# Side-chain preferences of a minibinder against a Streptomyces SMI1/KNR4 family protein

An arginine on a loop is the most distinctive residue of this site on the target, an SMI1/KNR4 family protein from Streptomyces. Acidic, nonpolar and even basic side chains of an 88-residue helical minibinder gather around it, beside a broad and largely hydrophobic surface. All structures and binding changes described here are computed predictions, not experimental observations.

Target sequence: MDALAPIQINGHLYLSHPATERWNLGRNIRSRIKSWSEVPWDDLDLDADEDPRRLFGLDELSFGTRNGLWPIASTDRGETIFLLATPGAPKLLVNYDETWAEHRMSFAEWLYRYLIGEDMSGPNSAAFYPGPVQLQRLPMSADERPEPWYGPDRGM

Starting binder sequence: GRRMTRAELIRVLLAWFSKKAVKRIIEDDQRKNPGQKKLYEIRVAILNIVKSIAKSLKVFIVEVVADIFAGDDDNDDDEIEELRREVR

Here is the predicted structure of the unmutated complex.
Amino acid sequence: MDALAPIQINGHLYLSHPATERWNLGRNIRSRIKSWSEVPWDDLDLDADEDPRRLFGLDELSFGTRNGLWPIASTDRGETIFLLATPGAPKLLVNYDETWAEHRMSFAEWLYRYLIGEDMSGPNSAAFYPGPVQLQRLPMSADERPEPWYGPDRGM
Amino acid sequence: GRRMTRAELIRVLLAWFSKKAVKRIIEDDQRKNPGQKKLYEIRVAILNIVKSIAKSLKVFIVEVVADIFAGDDDNDDDEIEELRREVR
């Protein structure tokens, strides 16, 4: 894997690419920032266990800001992986519907643990995508059918 | 308090792609389980996938921050250019 194209990992995690026309990472990040910012978070009456501000002690929910959430990746199940841009130790938030999880680690560590089969995108998430590591380039046109590469067993 | 500059934000975001903790985890696992050479090789292969992905994302983070905050005058243009070279 000398140069990465936009990829799907384990049939689940989507990573767009910064330099490609299709599956462009910058466009996807801007689009997600817009969508998430249009939610009127301050006006919603969220349950305490559905509000990342209360769950994780955030002063506000903001996206693509200097202390906010940066949506770096997504999944086929609608999970969104956010990097939290606060000073100090790296943190990620994973959203699925009304639930949020915090991972106090770098994205590199999060991805490593994801690839070895830990539940990194919600409770029991690894069980939905069993098998060896699978990498598949995302199709760059409607008629392209990229072949998956199968890597090592996740040691489960 | 003081708002982070664009360069400071880039450095915060780039820290997310540090692989030091992963290397430490793999080395600790090998030390504790020295008879499991094949598992170690699998973990190193997975780390190489992570490294490849992280390298691609580092280049992008510099450009995305510079673009999203292009209107800001933080007096850090030289520092951003240095960061572009570092992640290349």
């Amino acid at each position: 894997m000398d140069a990465l194209a936009p990829i799907q990992i384990n049939g689940h995690l989507y990573l767009s690419h910064p330099a490609t026309e299709r599956w462009n990472l910058g466009r996807n990040i801007r689009s997600r920032i817009k969508s998430w910012s249009e939610v009127p978070w301050d006006d919603l009456d969220l349950d305490a266990d559905e509000d990342p501000r209360r769950l994780f002690g955030l002063d506000e929910l903001s996206f693509g800001t200097r202390n906010g959430l940066w949506p770096i990746a997504s999944t086929d199940r609608g999970e969104t992986i956010f990097l939290l841009a606060t000073p100090g130790a790296p943190k990620l938030l994973v959203n699925y519907d009304e639930t949020w999880a915090e991972h106090r680690m770098s994205f590199a560590e999060w991805l490593y643990r994801y690839l070895i089969g830990e539940d990194m995108s919600g409770p029991n998430s690894a069980a939905f995508y069993p098998g060896p590591v699978q990498l598949q380039r995302l199709p760059m046109s409607a008629d392209e059918r990229p072949e998956p590469w199968y890597g090592p067993d996740r040691g489960m | 308090g003081r708002r982070m500059t664009r360069a400071e934000l880039i450095r915060v975001l780039l820290a997310w792609f540090s692989k030091k903790a992963v290397k430490r985890i793999i080395e600790d696992d090998q030390r504790k389980n020295p008879g499991q050479k094949k598992l170690y090789e699998i973990r190193v292969a997975i780390l190489n996938i992570v490294k490849s992905i992280a390298k691609s994302l580092k280049v992008f983070i510099v450009e995305v921050v510079a673009d999203i905050f292009a209107g800001d005058d933080d007096n850090d243009d030289d520092e951003i250019e240095e960061l572009r070279r570092e992640v290349r």

That arginine is target Arg66. Nearby, the binder's first helix covers target Trp70, Leu83 and Phe107, its second meets Glu109 and Tyr112, and its long third helix runs from target Pro152 to Arg30. Each step modifies the current lead, initially the starting design, and is compared with it. Substitutions always refer to the binder.

## 1. Arg6Asp, Arg43Glu and Ser52Glu

Binder Arg6 grazes target Arg66, while on the third helix Arg43 rests against target Tyr112 and Ser52 hydrogen-bonds to the backbone of target Met1. The variant ranks far lower and is set aside. No reliable bound arrangement emerges, so contacts cannot show which new negative charge is poorly tolerated.

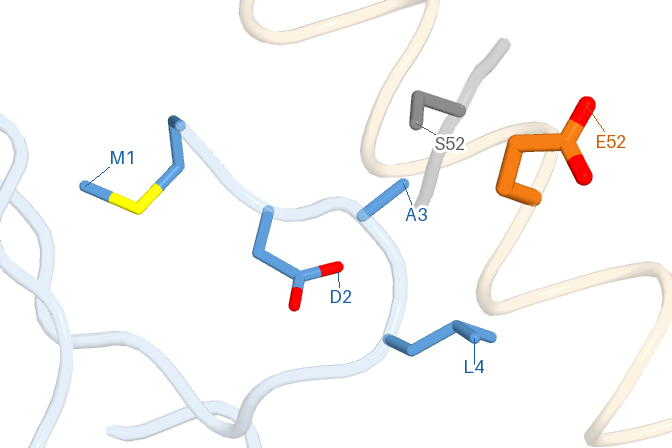
Ser52Glu beside target Met1, Asp2, Ala3 and Leu4, with the old side chain gray, the new one orange and target residues blue. The close-ups each come from a single predicted structure, whose polar contacts are dashed; the discussion ignores those that don't recur across predictions.

## 2. Phe60Trp and Asp72Glu

Phe60, on the binder's third helix, touches target Pro18, Leu25, Gly26 and Ile29, and binder loop residue Asp72 forms a salt bridge with target Arg66. The pair comes out ahead in the prediction and gives the new lead. Trp60 trades target Gly26 for Ile72, Glu72 keeps the bridge, and binder Ser56 gains a hydrogen bond to target His17. The longer reach of either new side chain may help.

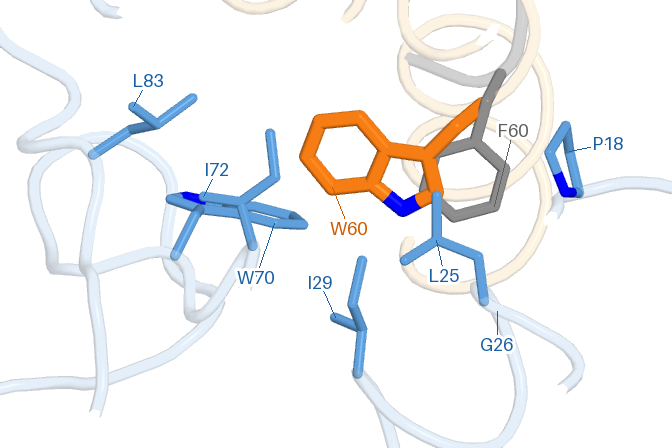
Phe60Trp among target Pro18, Leu25, Ile29 and Ile72.

## 3. Trp60Phe

This step reverts only the tryptophan, which lies against target Pro18, Leu25, Ile29 and Ile72. The modelled interaction gets weaker, so Trp60 stays. Phenylalanine retains just Pro18 and Leu25, and the bond to target His17 disappears, suggesting that the larger ring fills this hollow better in the present background.

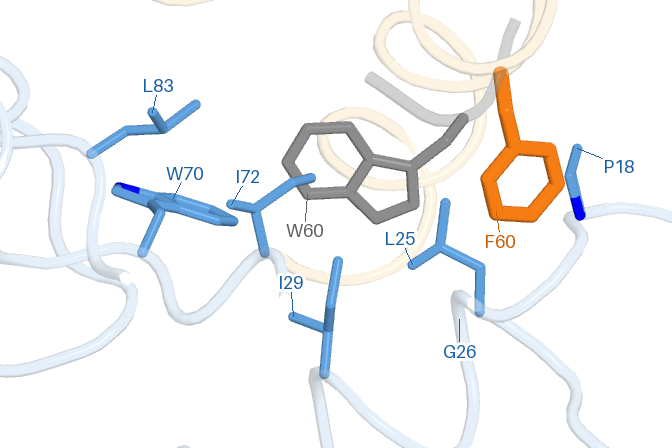
Trp60Phe with target Pro18, Leu25, Ile29 and Ile72.

## 4. Leu13Phe and Ile42Val

Binder Leu13, in the first helix, nestles against target Trp70, Leu83 and Ala85, while Ile42, in the third, meets target Pro152. The ranking is essentially unchanged, and the current lead stands. Both replacements keep the same partners, so these positions appear to accept nonpolar side chains of somewhat different size.

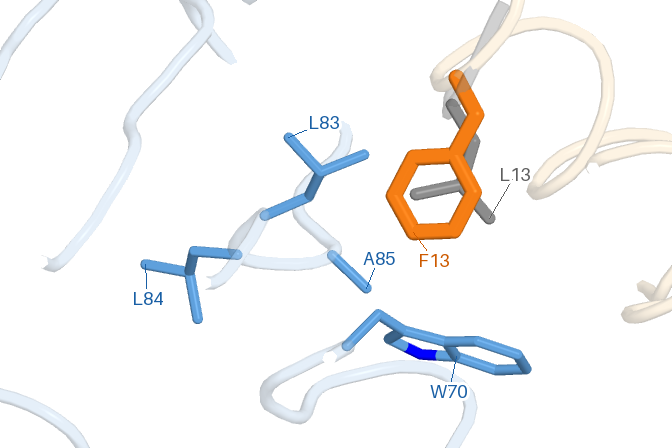
Leu13Phe beside target Trp70, Leu83 and Ala85.

## 5. Ile26Val and Glu72Asp

Two binder side chains are shortened: Ile26, which reaches target Tyr112 from the second helix, and Glu72, which pairs with target Arg66. The variant is predicted to bind more weakly and is dropped. Val26 has no lasting contact, whereas Asp72 preserves the salt bridge. Lost packing against the tyrosine is a plausible cause, although the shorter acid may also contribute.

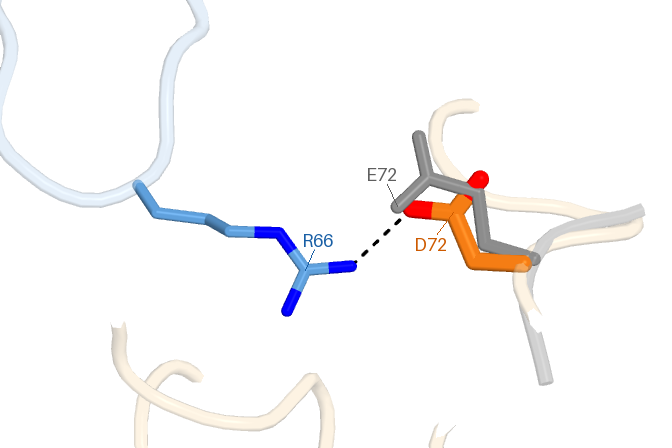
Glu72Asp next to target Arg66.

## 6. Arg43Tyr, Ile49Thr and Val50Met

Along the binder's third helix, Arg43 brushes target Tyr112, Ile49 contacts target Leu115 and Trp149, and Val50 sits among target Ala108, Leu111 and Tyr112. This combination ranks far worse and is discarded. Its placement on the target is uncertain, so any explanation is tentative: methionine may crowd a snug site, or threonine may be too polar for its neighbours.

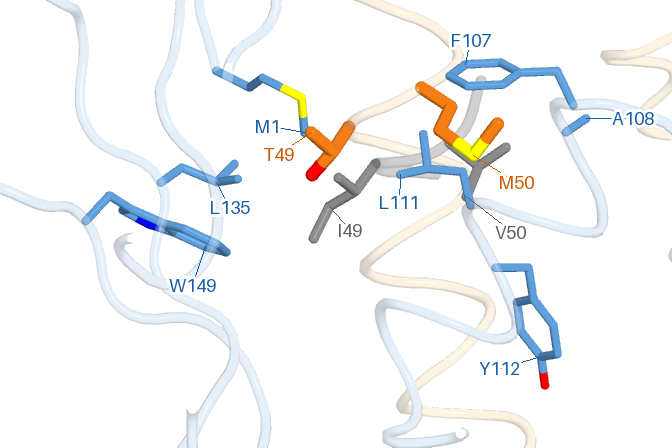
Val50Met and Ile49Thr, overlaid on the earlier design's pose, near target Ala108, Leu111, Tyr112 and Trp149.

## 7. Trp16His

Trp16, in the binder's first helix, touches target Leu83, Leu84, Pro90 and Leu92, and its backbone hydrogen-bonds to those of target Phe107 and Ala108. The variant is predicted to bind far more tightly and becomes the current lead.

His16 keeps the backbone bonds, adds side-chain hydrogen bonds to the backbone of target Lys91 and Phe107, and settles against Ser106 as well. The pocket probably favors a ring that can satisfy its polar backbone groups while still covering its nonpolar walls.

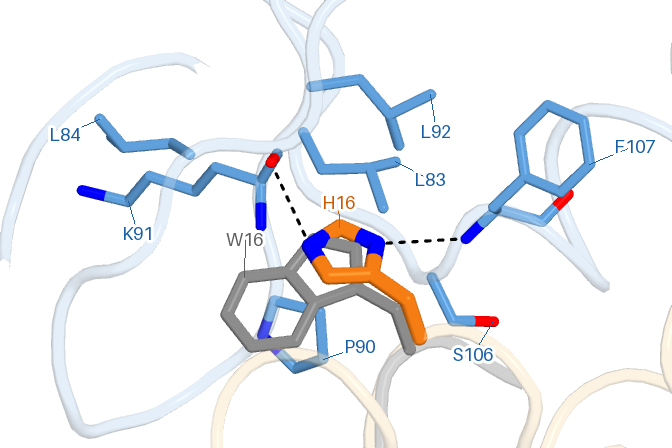
Trp16His among target Leu83, Pro90, Lys91, Ser106 and Phe107.

## 8. Ala45Ser and Trp60Phe

On the binder's third helix, Ala45 skims target Pro152, and Trp60 now contacts target Leu25, Ile29, Trp70 and Ile72. The prediction comes out about level, and neither substitution is kept. Ser45 remains peripheral, while Phe60 covers target Pro18, Leu25, Gly26 and Ile29. Its coverage is fuller than in step 3, which may be why no penalty appears.

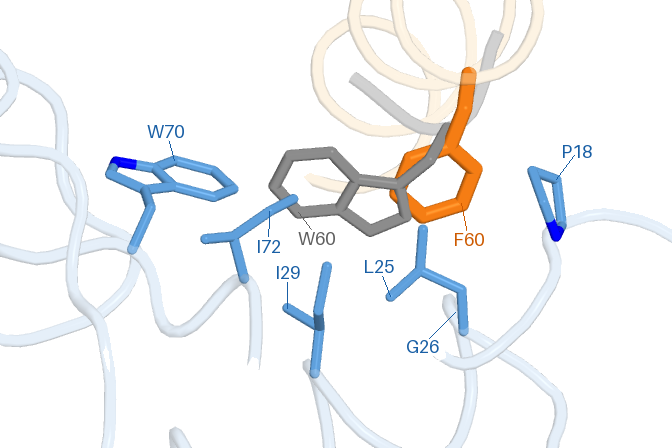
Trp60Phe near target Pro18, Leu25, Gly26, Ile29 and Trp70.

## 9. Leu13Asp, Ile26Tyr and Ile68Ser

Binder Leu13 and Ile68 both lean on target Trp70, with Leu13 also covering target Leu83 and Ala85, and binder Ile26 meets target Tyr112. The modelled interaction gets much weaker, leaving the current lead in place. Asp13 and Tyr26 find no stable partners, and Ser68 only grazes target Arg30. Stripping nonpolar cover from Trp70 is probably costly, though its effect cannot be separated from the loss at Tyr112.

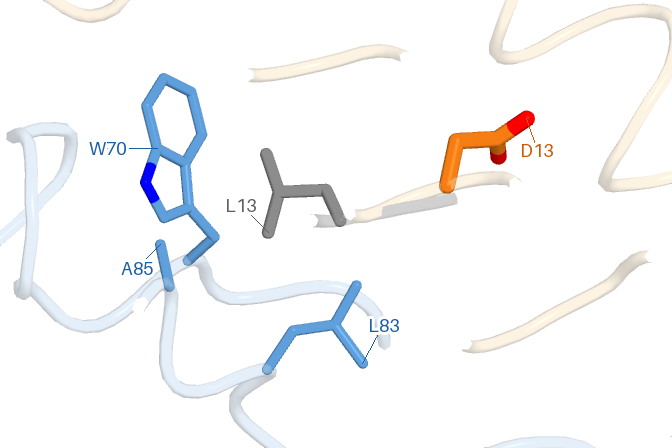
Leu13Asp facing target Trp70, Leu83 and Ala85.

## 10. Lys19Val, Trp60Phe and Val64Leu

Lys19, in the binder's second helix, is in marginal contact with target Ala108. In the third, Trp60 fills the hollow by target Leu25 and Ile29, while Val64 scarcely reaches target Gly26, Arg30 and Trp70. The variant ranks higher, and all three substitutions pass into the current lead.

Leu64 now rests against target Ile29 and Trp70, Phe60 sits as in step 8, and Val19 stays marginal. Leucine may supply packing at Trp70 that the smaller ring gives up, but no variant tests it alone.

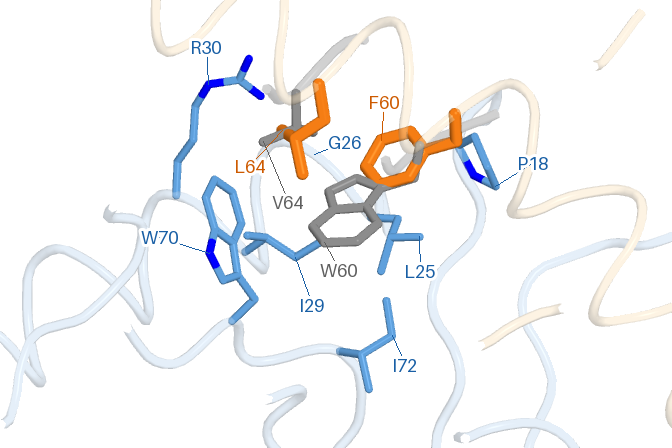
Trp60Phe and Val64Leu with target Pro18, Leu25, Ile29, Arg30 and Trp70.

## 11. His16Tyr

The ring of binder His16 hydrogen-bonds to the backbone of target Lys91 and Phe107. With tyrosine, predicted binding is about the same, and histidine is retained. The Tyr16 side chain bonds to the backbone of target Leu84 and Lys91, consistent with a pocket that rewards a hydrogen-bonding ring more than one particular size.

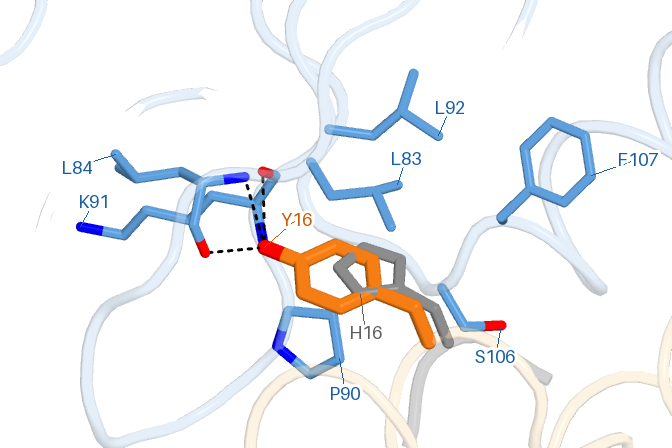
His16Tyr among target Leu84, Pro90, Lys91 and Phe107.

## 12. His16Trp, Phe60Tyr and Glu72Asn

Binder His16 occupies the pocket by target Lys91, Phe60 the hollow by target Leu25 and Ile29, and Glu72 pairs with target Arg66. The variant falls far behind in the prediction and is not kept. Trp16 lacks histidine's side-chain bonds, Tyr60 loses Ile29, and Asn72 offers a hydrogen bond in place of the salt bridge. Step 7 suggests that tryptophan accounts for at least part of the decline.

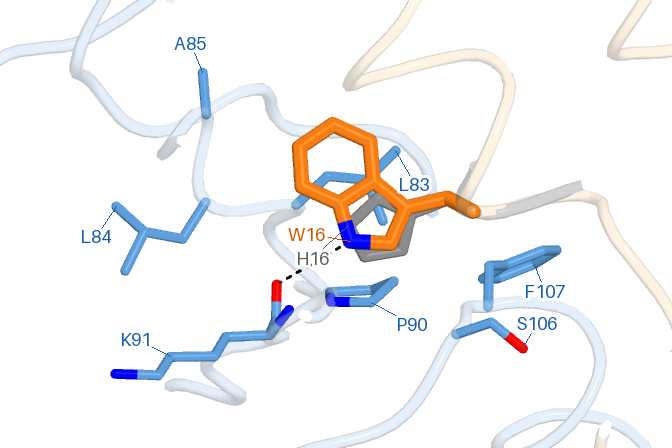
His16Trp beside target Leu83, Ala85, Pro90, Lys91 and Phe107.

## 13. Leu39Tyr

Leu39, early in the binder's third helix, lightly touches target Gly155. The ranking hardly moves, so leucine remains. Tyr39 reaches target Met156, and binder Arg43 gains a hydrogen bond to target Tyr112, but these additions seem to count for little, perhaps because the target's chain end is mobile.

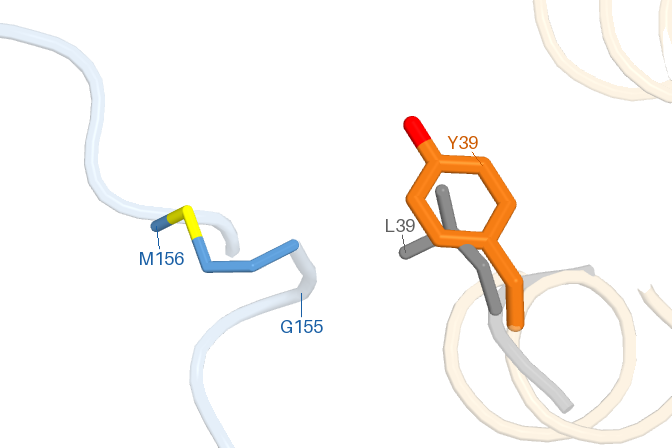
Leu39Tyr near target Gly155 and Met156.

## 14. Arg3Met, Ser56Asn and Asp74Leu

From the binder's loops, Arg3 brings a like charge against target Arg66 and Asp74 forms a salt bridge with it. Binder Ser56 just reaches target Pro18. The modelled interaction holds roughly steady, and the current lead is unchanged. Met3 keeps the contact without the repulsion, Leu74 disengages, and Asn56 makes only glancing contacts. Removing a repulsion and an attraction together may cancel out.

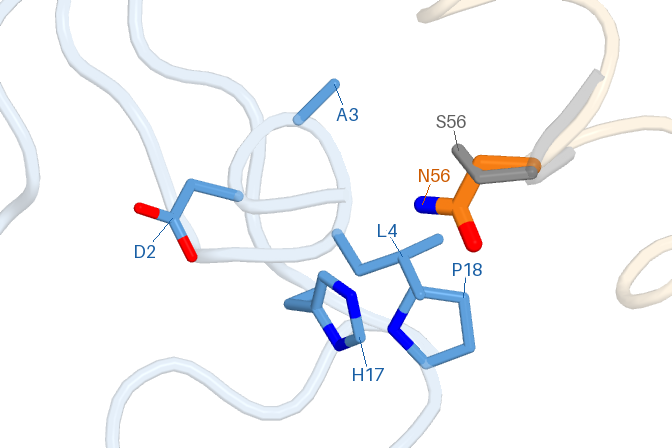
Ser56Asn near target Ala3, Leu4, His17 and Pro18.

## 15. Val12Asp and Phe69Tyr

Binder Val12, in the first helix, touches target Ala85 and Thr86, while Phe69, in the third, lies along target Thr65, Arg66 and Trp70. The variant ranks about level and is not adopted. Asp12 contacts target Ala85 and Pro87, and Tyr69 hydrogen-bonds to the backbone of target Gly64 and Arg66. The cost of taking polar groups out of water may offset the new bonds.

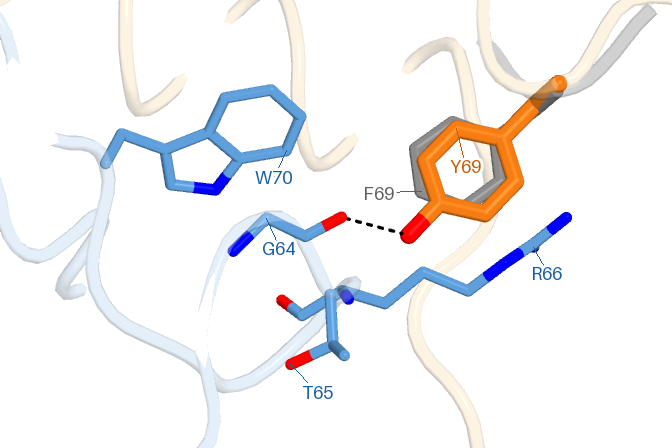
Phe69Tyr with target Gly64, Thr65, Arg66 and Trp70.

## What the target asks of a binder

The best design overall comes from step 10 and ranks far higher than the start. It carries Trp16His, Lys19Val, Val64Leu and Asp72Glu, with position 60 back at phenylalanine.

Final binder sequence: GRRMTRAELIRVLLAHFSVKAVKRIIEDDQRKNPGQKKLYEIRVAILNIVKSIAKSLKVFIVELVADIFAGEDDNDDDEIEELRREVR

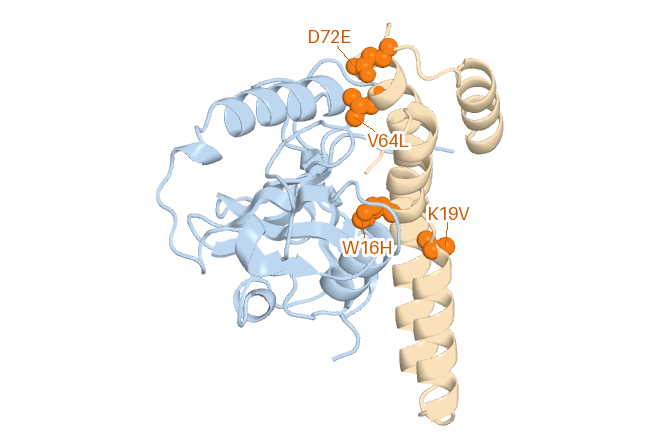
The final complex, with the target pale blue, the binder pale orange and side chains that differ from the start as orange spheres.

The predictions most clearly favor a ring at binder position 16 that hydrogen-bonds to the target backbone around Lys91, with histidine or tyrosine preferred over tryptophan. They also favor nonpolar side chains at 13, 64 and 68 around target Trp70, and an aromatic ring at 60, where the choice of tryptophan or phenylalanine appears to depend on the rest of the design. The best design keeps aliphatic residues at 26, 46, 49 and 50 along the surface bearing target Tyr112 and Trp149, and acids at 72 and 74 for target Arg66 and at 67 for target Arg30.

Positions 12, 39, 45 and 56 look more permissive. Although the evidence comes from combined substitutions, the predictions argue against small polar or charged residues over target Trp70, against replacing binder Ile26 or disturbing the packing at 49 and 50, and against making positions 6, 43 and 52 acidic together.